# Side-chain replacements in a nanobody against a fungal crystallin-like protein

The target was a Streptomyces killer toxin-like beta/gamma crystallin domain-containing protein from Sordariomycetes.

Target sequence: MVRITAASVLAVAATYLQSVSAIKEIDLFSCFGDTQVGINKYFSLGTRAPTDSRVIFRCWADAGETNIDVGNVVTYNSGNNAGFLEYEPGDGWLYRHNFGKNVWNNTRNGKGWGAVVKIHIN

Starting nanobody: QVQLVESGGGLVQAGGSLRLSCAASGRTFSIIAMGWFRQAPGKEREFVAAIVVFIGKTYYADSVKGRFTISRDNAKNTVYLQMNSLKPEDTAVYYCAALDVSDIGWDFTINKYWGQGTQVTVSS

Structure prediction before any mutation:
Amino acid sequence: MVRITAASVLAVAATYLQSVSAIKEIDLFSCFGDTQVGINKYFSLGTRAPTDSRVIFRCWADAGETNIDVGNVVTYNSGNNAGFLEYEPGDGWLYRHNFGKNVWNNTRNGKGWGAVVKIHIN
Amino acid sequence: QVQLVESGGGLVQAGGSLRLSCAASGRTFSIIAMGWFRQAPGKEREFVAAIVVFIGKTYYADSVKGRFTISRDNAKNTVYLQMNSLKPEDTAVYYCAALDVSDIGWDFTINKYWGQGTQVTVSS
Repeated sequence: MVRITAASVLAVAATYLQSVSAIKEIDLFSCFGDTQVGINKYFSLGTRAPTDSRVIFRCWADAGETNIDVGNVVTYNSGNNAGFLEYEPGDGWLYRHNFGKNVWNNTRNGKGWGAVVKIHIN
Repeated sequence: QVQLVESGGGLVQAGGSLRLSCAASGRTFSIIAMGWFRQAPGKEREFVAAIVVFIGKTYYADSVKGRFTISRDNAKNTVYLQMNSLKPEDTAVYYCAALDVSDIGWDFTINKYWGQGTQVTVSS
């Protein structure tokens, strides 16, 4: 387990390219439009509020990197993408998790991910 | 299962407005999103707008952004599409759609439901 802190200043060019890049959040119908069980094209995060309601997904299309603030993450799906996510599970530390393609419903062994603060799609 | 019934379609002049409604019934407690698609003759069905039921986040196709508004009645499982500044290219059959997600455990499924559609015709 490795602590990783976000680089703010020296990533200006990368952040600038990232803000112009194609990565974008997309609607759930586009996200799951051609889903076969366990296969999906897009990266998604599933969240569940502490009040134990539905699992609500958010999805991203295209390559790139973006900072986000998505709490109560219980699962992710990588779709046909490799990359990484950075997460804060609530112990005061930031972690990076690398993923390959075709990951379906990774709940971090049932522990969830806490807050996901960055995603990167290769 | 889930049944979706659209209403509010019709004939309208360019520049005019229409409001579509879609009522969901049946096992609606697992619905996580509702939305609208449209299909013009000879074209593929295309995304128009969606709303995430729990958190209310909305999404729009670029072609309708700024003109169409999706909303939901919290007291009912009903979504609306307010269509303003209508253009002839908005002419299509509009379909309501819903997504549900089974319980998330070791595995989960995502199901889609469709209404039968309502015709919108925009005259020039």

The site combined a helical segment carrying the target's Leu28 and Phe29, a strand carrying Ile56 and Phe57, and loops presenting Glu25, Asp27, Phe32, Arg54, Trp104 and Asn105. The nanobody engaged it with all three CDRs and the framework residues Phe37 and Phe47. Numbering is sequential along each chain and follows no antibody scheme.

Nothing here was measured; every structure and outcome is a prediction. Each candidate was built on the best design so far, the template, and compared with it.

## G35E and Y59I

The binder's Gly35 in CDR1 grazed target Phe29, while Tyr59 in CDR2 hydrogen-bonded to target Glu25 and lay against Glu25, Ile26 and Asp27. G35E with Y59I was predicted to be highly unfavorable for binding, and the template stayed. No reliable pose emerged. Isoleucine lacks tyrosine's hydroxyl, and glutamate would put a charge beside an aromatic ring; either could have been costly.

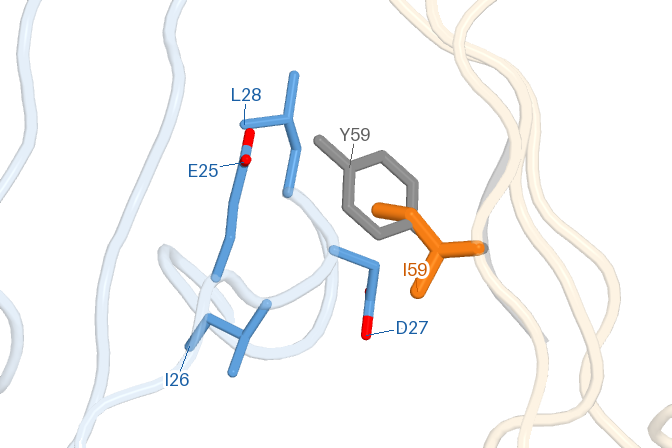
Y59I laid onto the earlier pose near target Glu25, Ile26 and Asp27, with the old side chain gray, the new one orange and target residues blue. Here and below, any dashes link polar atoms that lie close in one sampled model; the description keeps to bonds found in a majority of the models.

## A98G and I104S

In the binder's CDR3, Ala98 only brushed target Phe29 and Ile104 had no consistent partner. The candidate bearing A98G and I104S fell far short of the template in predicted binding and was dropped. It could not be placed confidently. The old contacts do not explain this, although smaller side chains might have left the loop less well supported.

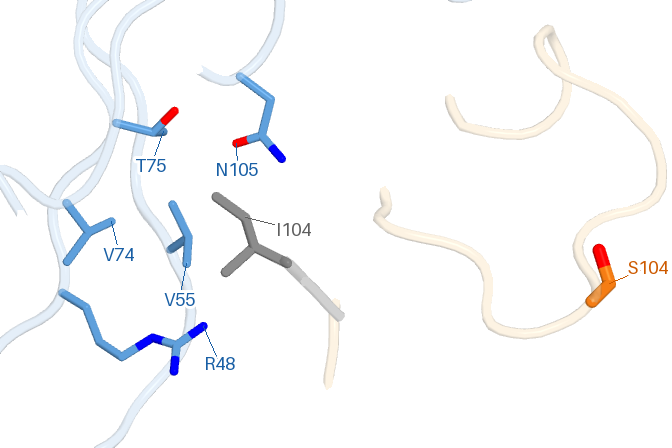
I104S superimposed on the earlier pose, with target Arg48, Val55 and Thr75.

## L99M and D103E

The binder's Leu99 rested on target Leu28 and Phe29, and Asp103 just reached target Arg48, both from CDR3. L99M with D103E made predicted binding stronger, and this candidate became the template.

Met99 kept both partners and added target Phe32, while Glu103 formed a salt bridge with Arg48, plausibly thanks to its extra methylene. Elsewhere, binder Phe54 met target Asp52 and binder Lys57 paired with target Glu25, although binder Ala33 lost Leu28. The gain cannot be assigned to either replacement alone.

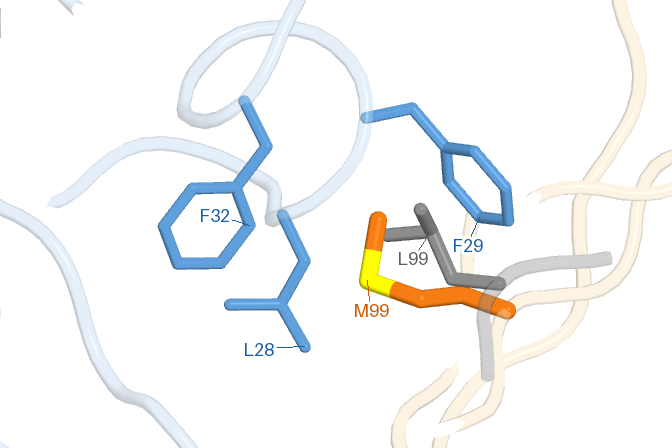
L99M beside target Leu28, Phe29 and Phe32.

## A50K and W106Y

The binder's Ala50 in CDR2 sat against target Phe29. Trp106 in CDR3 touched target Gly110 and made a backbone hydrogen bond to target Asn105. If A50K and W106Y were made, binding would probably be severely compromised, so neither was kept. The model found no convincing pose. A long, charged lysine seems ill suited to a small nonpolar contact, though the tyrosine may have contributed.

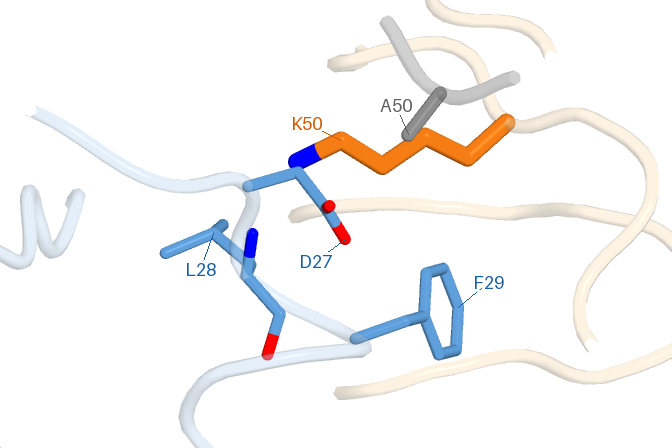
A50K with target Asp27, Leu28 and Phe29.

## I31F and I110R

The backbone of binder Ile31 in CDR1 hydrogen-bonded to target Arg54, and Ile110 in CDR3 nestled against target Phe32, Val37 and Phe57. The takeaway for I31F with I110R was that predicted binding deteriorated sharply, and the template was retained. The pose was uncertain. Arginine would bring charge into a hydrophobic patch, and the bulkier phenylalanine might have disturbed CDR1.

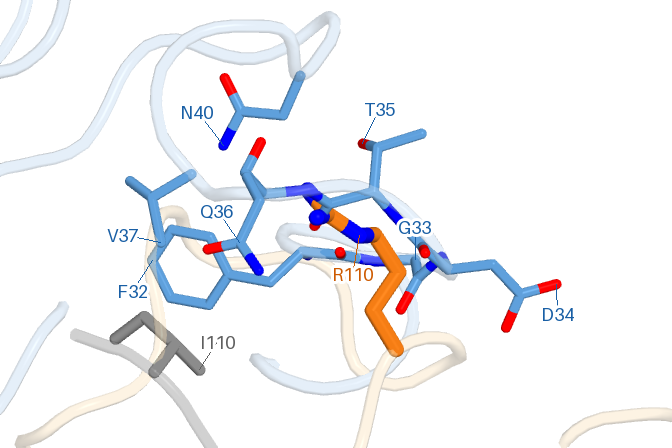
I110R overlaid on the earlier pose, near target Phe32, Gln36 and Val37.

## A33L and I110L

The binder's Ala33 in CDR1 touched target Phe29, and Ile110 still contacted target Phe32, Val37 and Phe57. A33L with I110L was computed to be very unfavorable for binding and was discarded. No dependable pose was obtained. Both replacements were hydrophobic, which suggests a problem of shape: extra bulk at 33, altered branching at 110, or both.

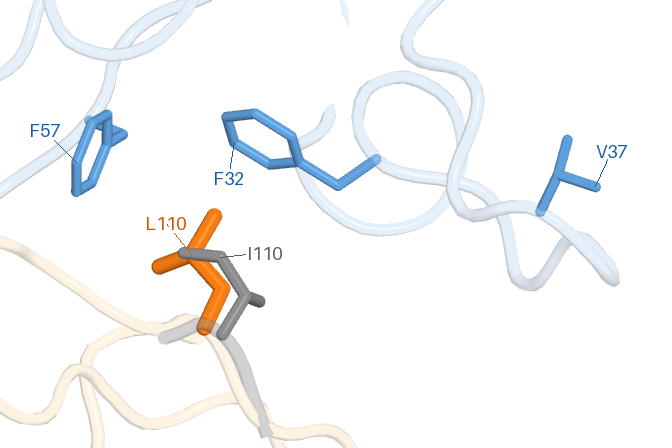
I110L with target Phe32, Val37 and Phe57.

## F54L and F108H

The binder's Phe54 in CDR2 lay on target Asp52, Arg54 and Ile56, and Phe108 in CDR3 on target Val55, Phe57, Thr75 and Asn105. With F54L and F108H, the candidate performed much like the template in the prediction and did not displace it.

Leu54 retained only Asp52. His108 stayed against Phe57 and hydrogen-bonded to Asn105, a polar interaction that may have offset some of the lost packing.

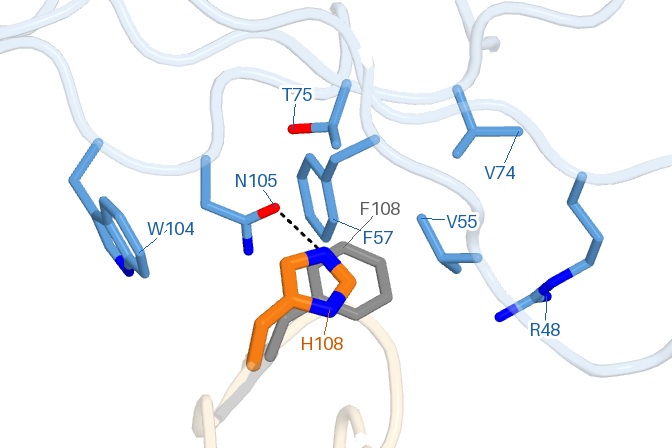
F108H among target Val55, Phe57, Thr75 and Asn105.

## M99L and I110V

The binder's Met99 covered target Leu28, Phe29 and Phe32, and Ile110 touched target Phe32, Val37 and Phe57. M99L with I110V made modelled binding weaker, so the template stood.

The restored Leu99 reached all three of methionine's partners, whereas Val110 kept only Phe32. That hints that valine was too short to span its patch, although the reversion at 99 could also have mattered.

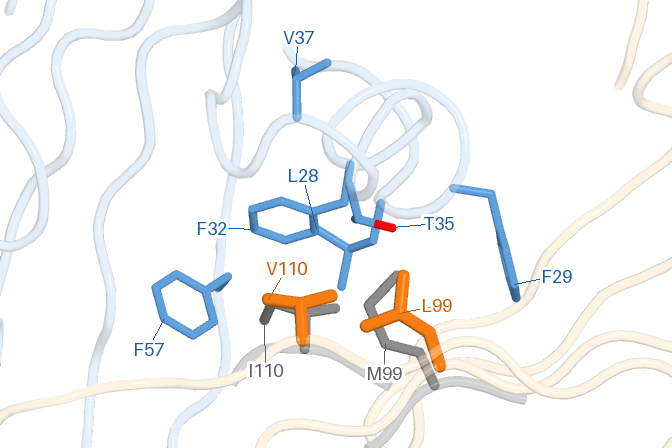
M99L and I110V with target Leu28, Phe29, Phe32, Val37 and Phe57.

## G35L and F54R

The binder's Gly35 skimmed target Phe29, and Phe54 contacted target Asp52, Arg54 and Ile56. Were G35L and F54R introduced, binding would be expected to suffer badly, and both were set aside. There was no trustworthy pose to inspect.

Acidic and hydrophobic replacements at 35 had now both accompanied large losses, suggesting little room for a side chain. The new arginine might also have been repelled by the target's Arg54.

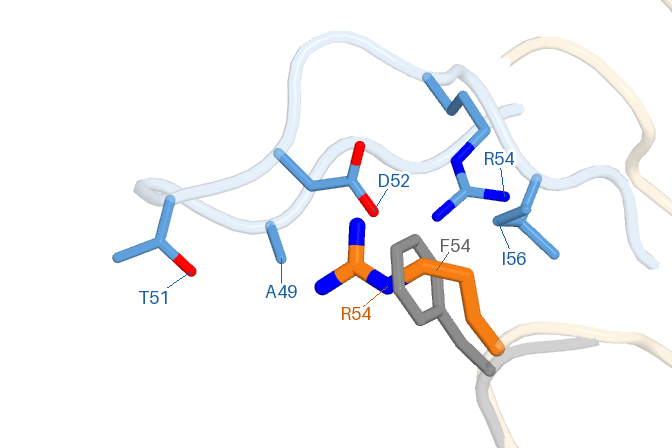
F54R placed on the earlier pose, beside target Asp52, Arg54 and Ile56.

## A98W and M99F

The binder's Ala98 made glancing contact with target Phe29, while Met99 lay across target Leu28, Phe29 and Phe32. For A98W with M99F, the upshot was a steep fall in predicted binding, leaving the template unchanged. No pose was assigned with confidence. Two adjacent aromatic rings may have overfilled the space or distorted the base of CDR3.

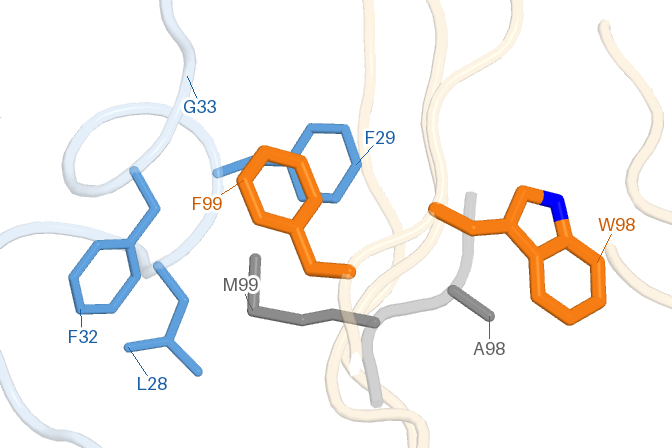
A98W and M99F near target Leu28, Phe29 and Phe32.

## F29D and A33F

In CDR1, the binder's own Phe29 made a backbone hydrogen bond to target Arg54, and Ala33 touched the target's Phe29. F29D with A33F was predicted to be unfavorable for binding and was not carried forward.

Asp29 preserved the backbone bond, and Phe33 spread over target Asp27, Leu28 and Phe29. Binder Lys112 and Trp114 also gained contacts with target Phe29. However, binder Ile31 lost its bond to Arg54, Ala50 lost Phe29, and Phe54 lost Asp52. The larger ring may have shifted the nanobody, trading established contacts for new ones.

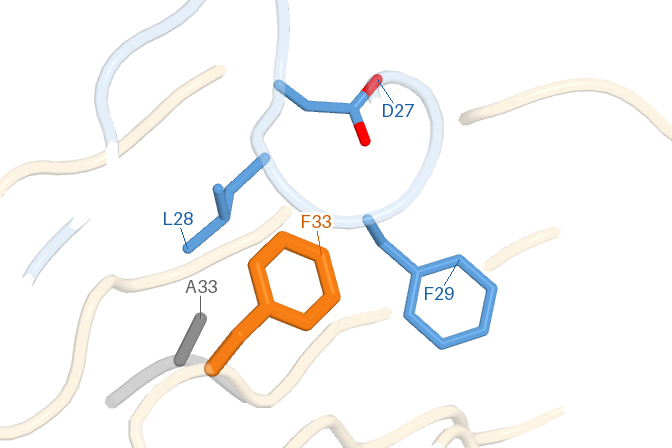
A33F against target Asp27, Leu28 and Phe29.

## F54M and K57R

In CDR2, the binder's Phe54 touched target Asp52, Arg54 and Ile56, and Lys57 formed a salt bridge with target Glu25. The candidate bearing F54M and K57R outperformed the template in predicted binding and took its place.

Met54 contacted only Arg54. Arg57 gave up the salt bridge and lay against target Arg58, despite their like charges. Binder Val52 picked up target Ile56, while binder Ile32 lost Leu28 and Ile56. Arginines can stack their flat guanidinium groups, but these contacts do not readily explain the gain.

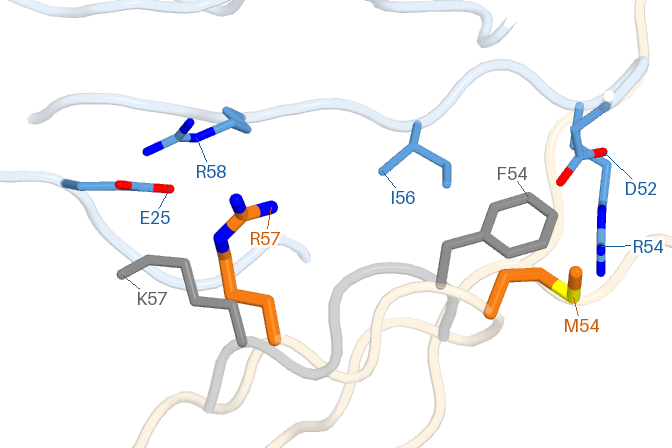
F54M and K57R with target Glu25, Asp52, Arg54, Ile56 and Arg58.

## F29L and F108H

The binder's Phe29 now only grazed target Arg54, and Phe108 rested on target Val55, Thr75 and Asn105. F29L with F108H made computed binding weaker, and the template was kept.

Leu29 remained marginal, while His108 again touched target Phe57 and hydrogen-bonded to Asn105. Because F108H had appeared in a neutral pair earlier, the cost might lie in how residue 29 supports CDR1, but the template had also changed.

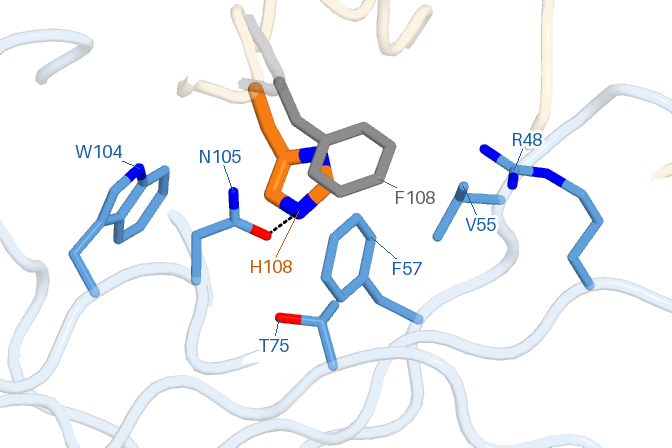
F108H near target Val55, Phe57, Thr75 and Asn105.

## I32V and W106D

The binder's Ile32 in CDR1 leaned on target Arg54, and Trp106 bonded through its backbone to target Asn105. With I32V and W106D in place, binding would probably be improved, and this candidate became the template.

Val32 contacted both Arg54 and Ile56 of the target. Asp106 kept the backbone bond, which evidently needed no indole ring. Binder Ala33 regained target Leu28, and binder Asp107 added a hydrogen bond to Asn105. The smaller side chains may together have allowed a closer fit.

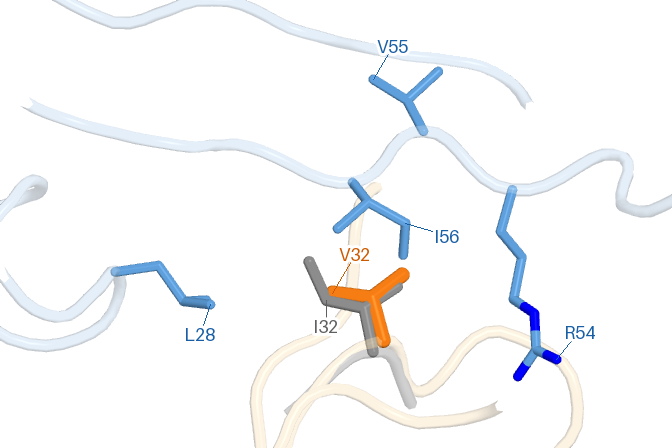
I32V beside target Leu28, Arg54 and Ile56.

## V52N and Y59N

In CDR2, the binder's Val52 sat on target Ile56, while Tyr59 lay along target Glu25, Ile26 and Asp27 and hydrogen-bonded to Glu25. The verdict on V52N with Y59N was that predicted binding deteriorated greatly, so the template remained.

Asn52 only brushed target Leu28, Ile56 and Phe57, and Asn59 retained just Asp27. Binder Arg57 moved from target Arg58 into a salt bridge with Glu25, while the Val32 contact with Arg54 and the Asp107 bond to Asn105 disappeared. The new salt bridge apparently could not compensate for the lost packing and hydrogen bonds.

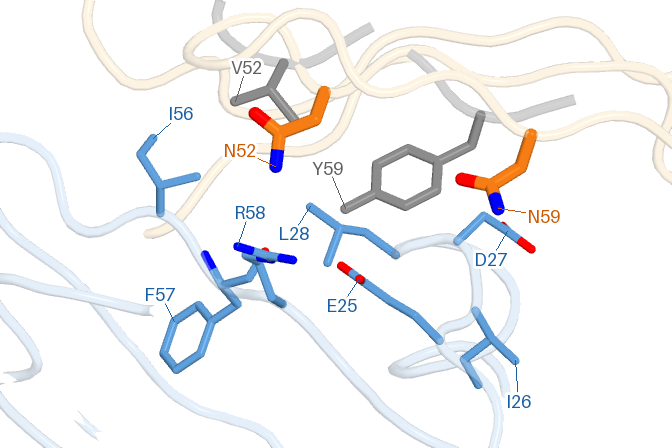
V52N and Y59N with target Glu25, Ile26, Asp27 and Ile56.

## M54F and I104V

The binder's Met54 touched target Arg54, and Ile104 still had no steady partner. M54F with I104V was predicted to be roughly neutral for binding and was not adopted.

Phe54 kept the Arg54 contact, and Val104 remained unengaged. Binder Ile55 gained target Ile56, while Ala33 lost target Leu28 and Ile110 lost target Phe57. Position 54 thus appeared to accept several nonpolar side chains.

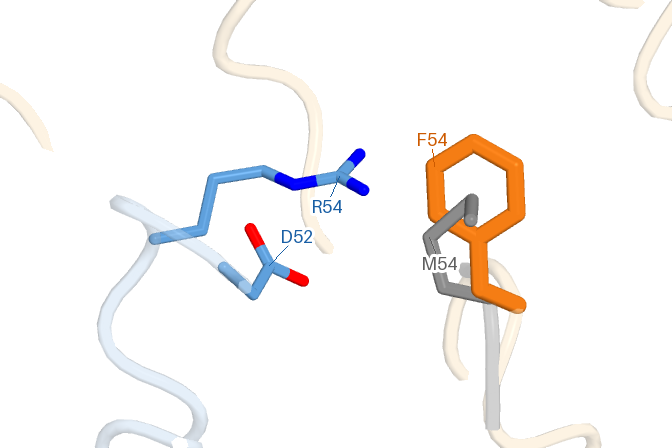
M54F near target Asp52 and Arg54.

## The final design

The best design carried I32V, F54M, K57R, L99M, D103E and W106D. Its predicted binding was far better than that of the starting nanobody, and its interface was modelled with confidence.

Final nanobody: QVQLVESGGGLVQAGGSLRLSCAASGRTFSIVAMGWFRQAPGKEREFVAAIVVMIGRTYYADSVKGRFTISRDNAKNTVYLQMNSLKPEDTAVYYCAAMDVSEIGDDFTINKYWGQGTQVTVSS

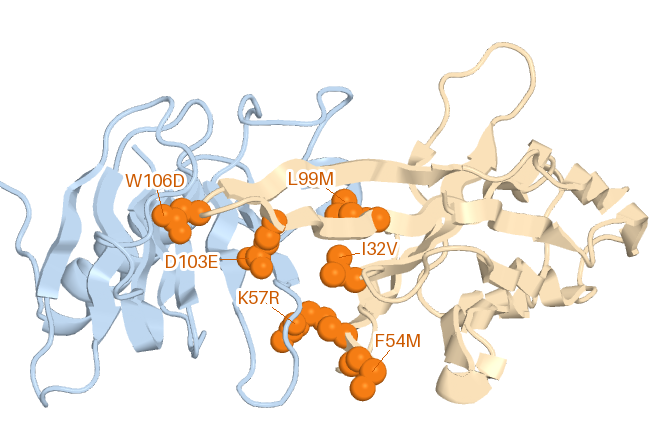
The final complex, with the target pale blue, the binder pale orange and side chains that differ from the start shown as orange spheres.

## What the target wants from a binder

Because replacements came in pairs, the preferences at individual positions remain inferences. Above all, the predictions favored a snug nonpolar cradle for target Leu28 and Phe29, built from binder Ala33, Phe37, Ala50, Ala97 and Met99, with Gly35 and Ala98 alongside. Around it, they favored binder Val32 and Val52 on target Ile56, Val101 and Phe108 on target Phe57, isoleucine at 110 against target Phe32 and Phe57, and a nonpolar residue at 54.

Among polar contacts, they favored binder Tyr59 bonded to target Glu25, Glu103 paired with target Arg48, Asp107 bonded to target Trp104 and Asn105, and Lys112 bonded to the target backbone at Phe29, Phe32 and Gly33. Binder residues 31 and 106 bonded through their backbones, and aspartate served at 106. Arginine at 57 belonged to the best design for reasons that stayed unclear.

The predictions argued against added bulk at binder positions 33, 35, 50 and 98, charge in the hydrophobic patches, and replacing Tyr59 or Ile110. A new salt bridge or a broader contact did not by itself signal a better candidate when established contacts were lost elsewhere.